Engineer: The target is cyclic pyranopterin monophosphate synthase from Rhodospirillum rubrum.

Target sequence: MTDPAPATADGLTHFDTAGNAVMVDVSAKDETERVAVAGGCVEMAPATLRAIIERGLKKGDVLSVAQLAGIMGAKRTPDLIPLCHPLALTKVAVELTPDPDHDRVVITATCALRGRTGVEMEALTAVAVAGLTVYDMCKAVDKGMRLTDIRLLSKTGGKSGTWTAS

Starting binder: GRVRFFGDDPDEAARSLLSFMGVAASYLPDTEPAERVLREMARLSAEERVELAEEAASRLSEEAERTLPEEDREAIFEKMRELNLTYEP

Backbone model:
């Protein structure tokens, strides 16, 4: 009696009791809509935030560049996080929102796919890369900025259903 | 089709086009046109940045028209109007 072999990409083999190779059928796993939302903040001096809002920095529009960088970061997650496999994301949204009452920019990233694997790492990576891009564009005037509170906010889909941070 | 910024300020044009490319990239699998803009923008004049960004936005918009469902296309084109961008078929 043999244990099933783990599935692998093209050329997957699993042997029956007669020793014939068979492909392991994984089609029974649920493909579902899977969504992950991550968040984080870039804390900064009040003057730095005013410069971002007023577009006073010579590198151009910090929020638009960081948004695009975060989206690209999500799509490159398997290049950065060694055990993450490439995924076909159906949507990546990154929002950066100035919060002058707390001297910060708030970042939210939403990643989605239809598949068998969650997208938490892609959402987290989008937040991190967007935050690093804000830092890079503003560092000449504020080296003390802090990337803080990077975390998963929610996930949906899969067997566990919905998870939401407290 | 061709994406253009309606206005005279090349810095505002570049900002609007980058913001639009972020929205379009949210829906599309191939974002190479937007990536090229980011790689090259520091080396370009303000006018050259706008030209490159309009080309990239046009390619993304054509791909969106060709491949996306109507609801997603509407979201992209709504953002285009908000950003003072026009699309000429």

Analyst: All structures and binding effects here are predictions; none of these binders has been made or tested.

Engineer: M21, in the binder's first helix, grazes the target's L68. Verdict on M21I?

Analyst: Highly detrimental, as predicted against the starting design. No reliable binding pose emerges. Isoleucine branches close to the backbone and may fit poorly where flexible methionine sits.

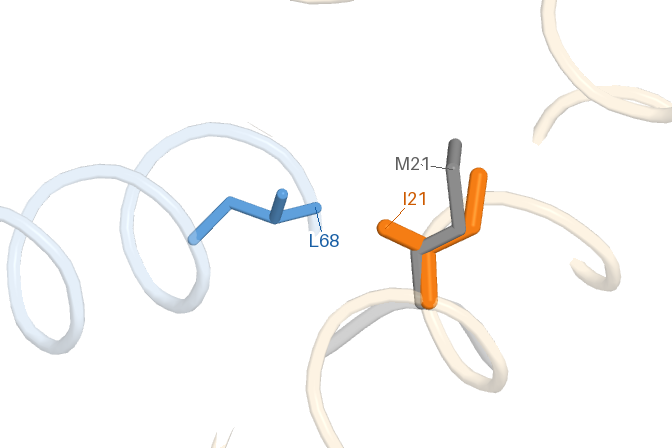
M21I beside the target's L68, with the old side chain gray, the new one orange and target residues blue. Dashes in these pictures mark polar contacts in a single prediction; only those that persist from model to model count as bonds in the text.

Engineer: L18 lightly touches the target's S64, V65 and L68, and A25's backbone hydrogen-bonds to its K75. L18E with A25G would impair recognition. True?

Analyst: True, predicted recognition is severely impaired, with no dependable pose. Glutamate may put charge against a greasy patch, and glycine may loosen the helix. Either could be responsible.

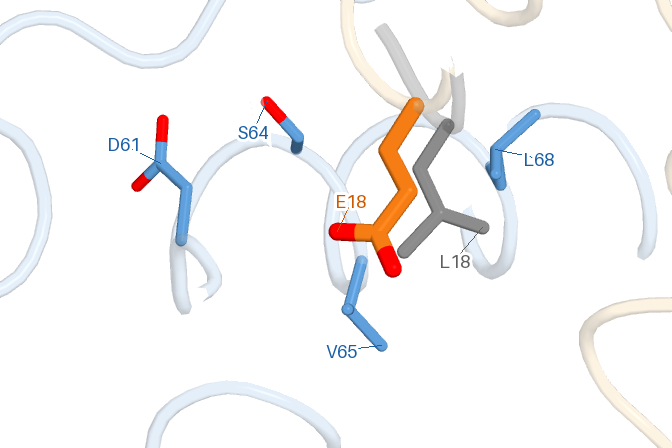
L18E near the target's D61, S64, V65 and L68.

Engineer: L28's backbone hydrogen-bonds to the target's K75, while E35 lies against its M72 and forms a salt bridge with its R76. How do L28I and E35Q together alter recognition?

Analyst: Predicted recognition worsens. I28 keeps the backbone bond and Q35 still meets M72, but the salt bridge goes, as does a hydrogen bond from the binder's S26 to the target's V92. Losing the charge pair is a plausible cause, though it isn't isolated.

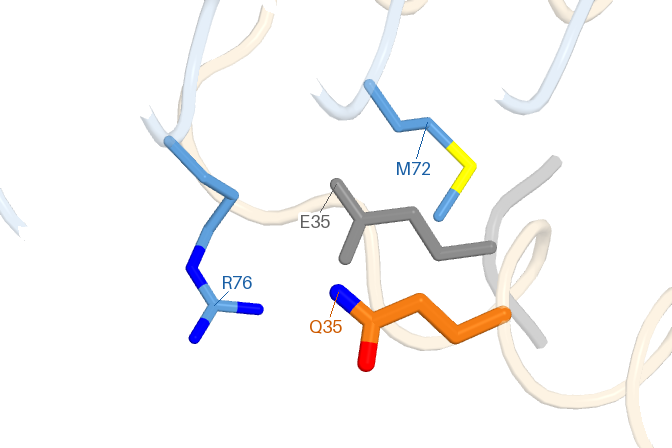
E35Q beside the target's M72 and R76.

Engineer: G22 brushes the target's Q67, L68 and I71, and A42, in helix 2, has no stable contact. Does the G22S, A42F mutant gain or lose affinity?

Analyst: It gains predicted affinity and becomes the best design so far. S22 rests on the target's Q67, F42 reaches its K59, V65 and M137, and the binder's L18 settles against its S64. The ring probably covers nonpolar surface that alanine cannot reach, but serine may contribute too.

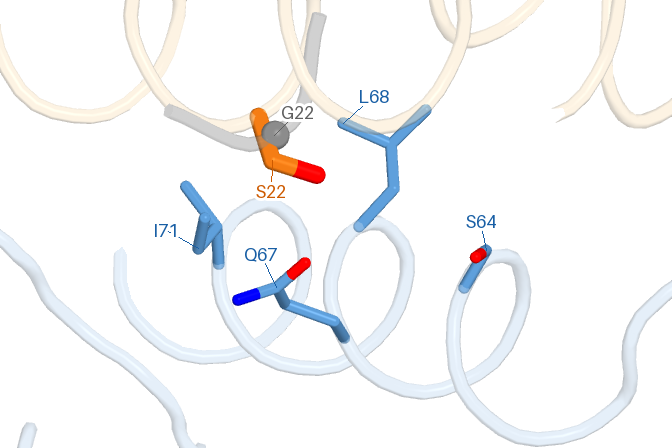
G22S among the target's S64, Q67, L68 and I71.

Engineer: E35 pairs with the target's R76, and R49, in helix 3, skims its K58. If E35R and R49L were the only differences from the best design so far, would binding remain the same?

Analyst: No, predicted binding falls sharply, leaving no convincing pose. Arginine at 35 would face another positive charge, so repulsion is likely, although R49L could also matter.

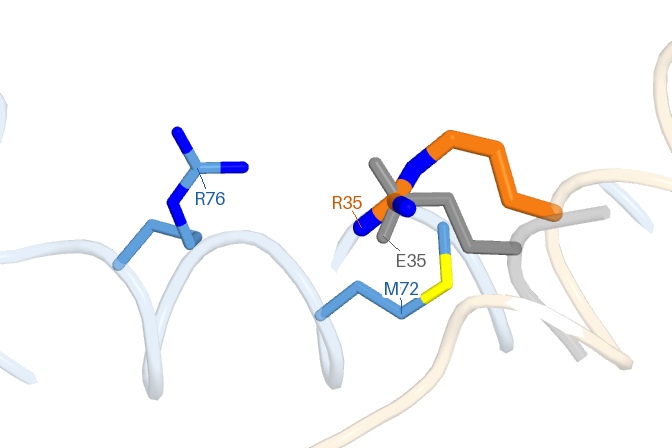
E35R near the target's M72 and R76.

Engineer: A34 sits against the target's L68, next to E35 and its salt bridge. Verdict on A34R with E35Q?

Analyst: Strongly detrimental in the prediction, with no reliable pose. The earlier mutant containing E35Q still docks, so I suspect the long, charged arginine is crowding a spot suited to alanine.

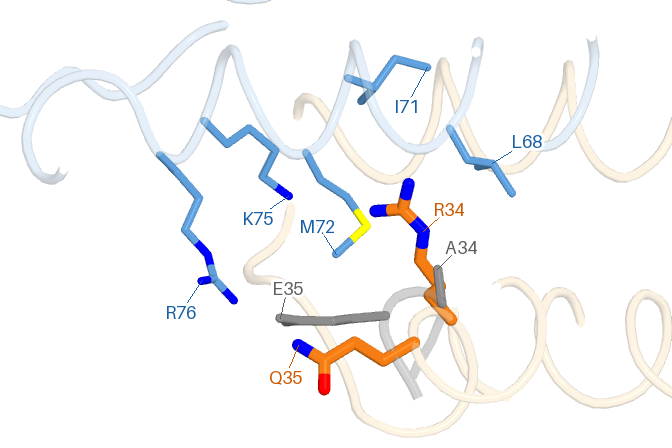
A34R and E35Q near the target's L68, I71, M72, K75 and R76.

Engineer: S19, in helix 1, makes no lasting contact with the target. S19D would impair recognition. True?

Analyst: Not true; predicted recognition improves, and this becomes the best design so far. D19 hydrogen-bonds to the target's S64, probably because aspartate reaches farther than serine. The binder's R15 also leaves the target's R55, possibly easing repulsion, while its L38 loses touch with the target's V65.

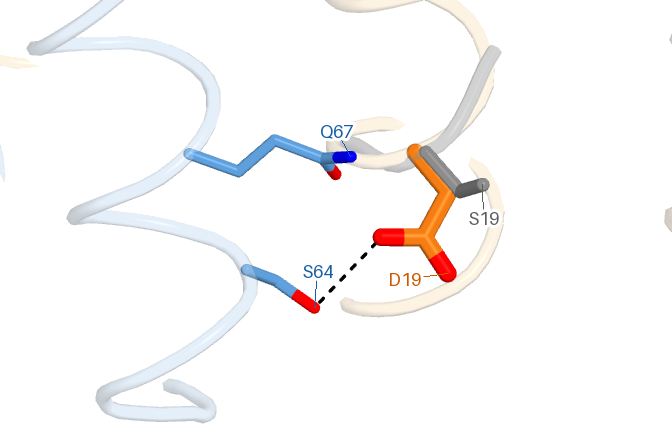
S19D beside the target's S64 and Q67.

Engineer: L38 nestles against the target's L68, A69 and M72, while the binder's A75, in helix 4, has no regular contact. How does L38V with A75I alter recognition?

Analyst: Recognition is predicted to worsen. V38 reaches only L68, and I75 gains no stable contact. Valine seems too short to fill this hydrophobic patch, though A75I might affect the fold.

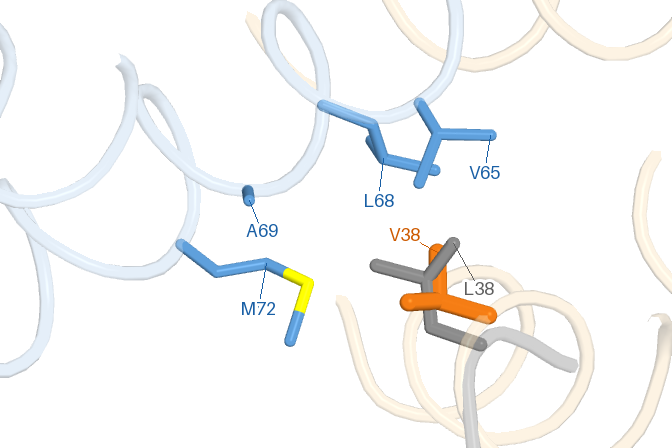
L38V facing the target's V65, L68, A69 and M72.

Engineer: D19 bonds to the target's S64. S26 touches its K91 and hydrogen-bonds to the backbone of its V92. Tell me whether D19N with S26Y gains or loses affinity.

Analyst: It gains affinity in the model, so both mutations join the best design so far. N19 keeps the S64 bond. Y26 makes a backbone-to-backbone bond with K91 and lies across K91, V92 and A93. The binder's P29 now meets the target's T90, though its Y27 leaves K91 and its R15 returns to the target's R55. The ring's broad coverage may explain the gain, but this pair cannot establish that.

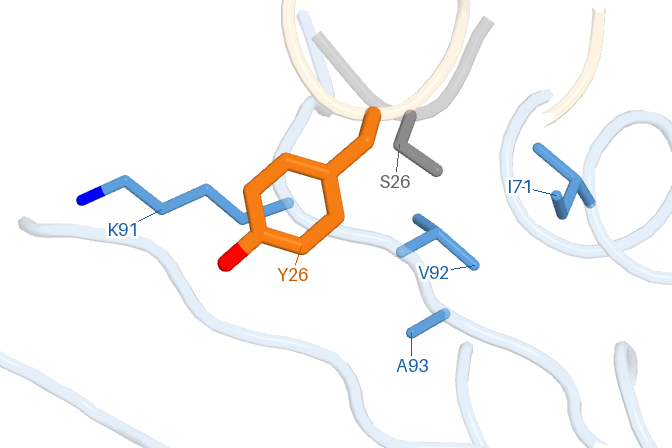
S26Y with the target's I71, K91, V92 and A93.

Engineer: The binder's loop residue P29 rests on the target's A88 and T90, and L38 on its L68, A69 and M72. With only P29Y and L38K changed, would binding remain the same?

Analyst: No, computed binding drops steeply, and no trustworthy pose remains. Lysine would bring charge into a hydrophobic patch, while tyrosine adds bulk and removes proline's rigidity. Their effects can't be separated here.

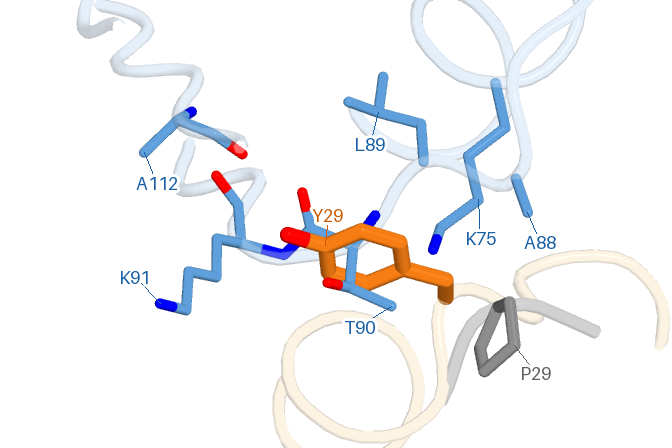
P29Y, overlaid on the earlier design's pose, near the target's K75, A88, L89, T90, K91 and A112.

Engineer: N19 bonds to the target's S64, and A25's backbone to its K75. Verdict on N19D with A25M?

Analyst: Neutral, by prediction, so the best design so far stands. Both bonds persist, and M25 adds packing against the target's I71 and K75 with no evident net benefit. Aspartate and asparagine can each accept a hydrogen bond, which may make them interchangeable here.

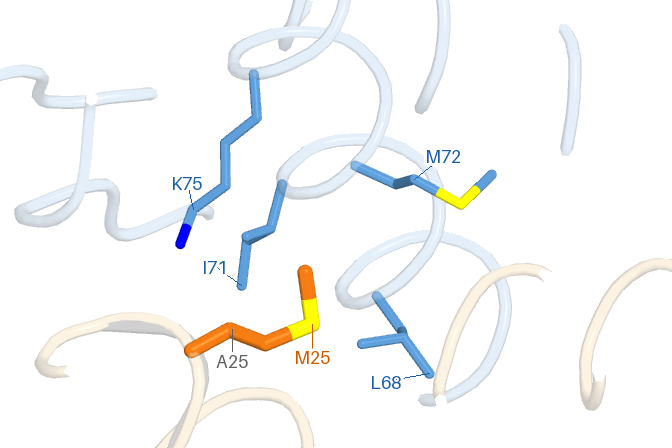
A25M near the target's L68, I71, M72 and K75.

Engineer: Take A25, with its backbone bond to the target's K75, and L38, against its L68, A69 and M72. A25M with L38V would impair recognition. True?

Analyst: True, modelled recognition suffers. M25 keeps the bond and touches the target's L68 and I71, and the binder's M41 meets its V65. But V38 again loses A69 and M72. Both L38V mutants fare worse, which points toward the shortened side chain.

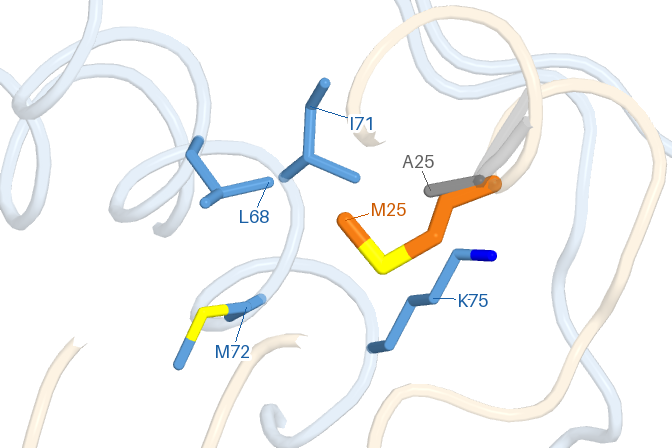
A25M alongside the target's L68, I71, M72 and K75.

Engineer: Y26 covers the target's K91, V92 and A93, while the binder's loop residue D30 has no consistent contact. How do Y26S and D30S alter recognition?

Analyst: Predicted recognition worsens greatly. S26 engages only V92, and S30 gains nothing. The binder's Y27 and L38 pick up the target's K91 and V65, respectively, but its R15 loses a salt bridge to the target's D61, and its M21 leaves the target's L68. Removing the ring may unsettle the wider interface.

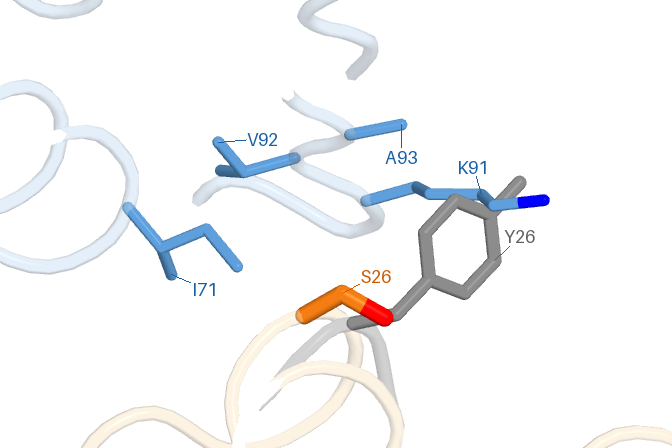
Y26S beside the target's I71, K91, V92 and A93.

Engineer: Does Y26S alone, changing that residue over the target's K91, V92 and A93, gain or lose affinity?

Analyst: It loses predicted affinity, though less than with D30S. Serine hydrogen-bonds to V92's backbone and the binder's Y27 regains K91, but its M21, P29 and L38 lose the target's L68, T90 and A69, respectively. This isolates tyrosine's benefit, which probably comes from packing. The contacts don't clearly explain the extra cost of D30S.

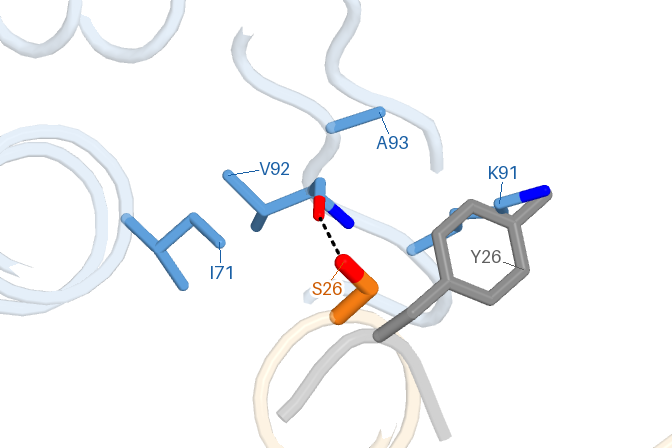
Y26S alone, near the target's I71, K91, V92 and A93.

Engineer: Y26 has those same contacts, and the binder's loop residue S45 has no steady partner. If Y26S and S45V were the only differences, would binding remain the same?

Analyst: No, it is predicted to decrease drastically, with no credible pose. Y26S alone costs less, so S45V appears to add harm, for reasons the contacts don't reveal.

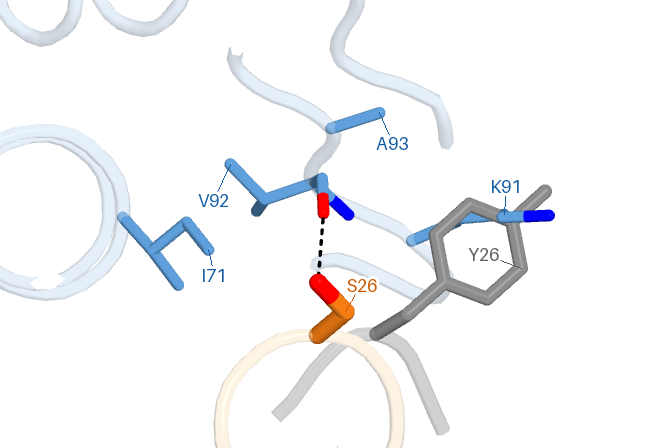
Y26S with the target's I71, K91, V92 and A93.

Engineer: Which design is best overall?

Analyst: The one carrying S19N, G22S, S26Y and A42F. It is predicted to bind far better than the starting design, with a confidently modelled interface.

Final binder: GRVRFFGDDPDEAARSLLNFMSVAAYYLPDTEPAERVLREMFRLSAEERVELAEEAASRLSEEAERTLPEEDREAIFEKMRELNLTYEP

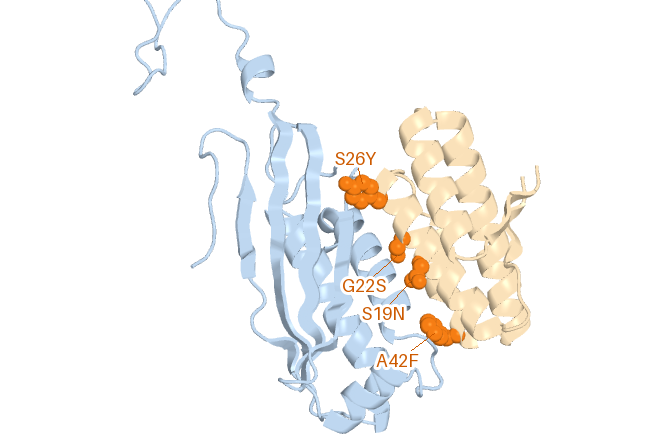
The final complex, with the target pale blue, the binder pale orange and side chains that differ from the start as orange spheres.

Engineer: What does this target want from a binder?

Analyst: The predictions favor nonpolar packing along the target's helix around V65, L68 and M72, supplied by methionine at binder position 21, small alanine at 34, leucine at 38 and phenylalanine at 42. Tyrosine at 26 covers the target's K91 to A93, with proline at 29 against its A88 and T90.

Among polar contacts, they favor asparagine or aspartate at 19 for the target's S64, glutamate at 35 for its R76, and backbone bonds from 25 and 28 to its K75. Serine at 22 meets its Q67, although its benefit is never separated from that of F42.

They disfavor isoleucine at 21 and serine at 26. On evidence from paired mutations, they also discourage shortening 38, removing the negative charge at 35, and putting charged side chains at 18, 34 or 38.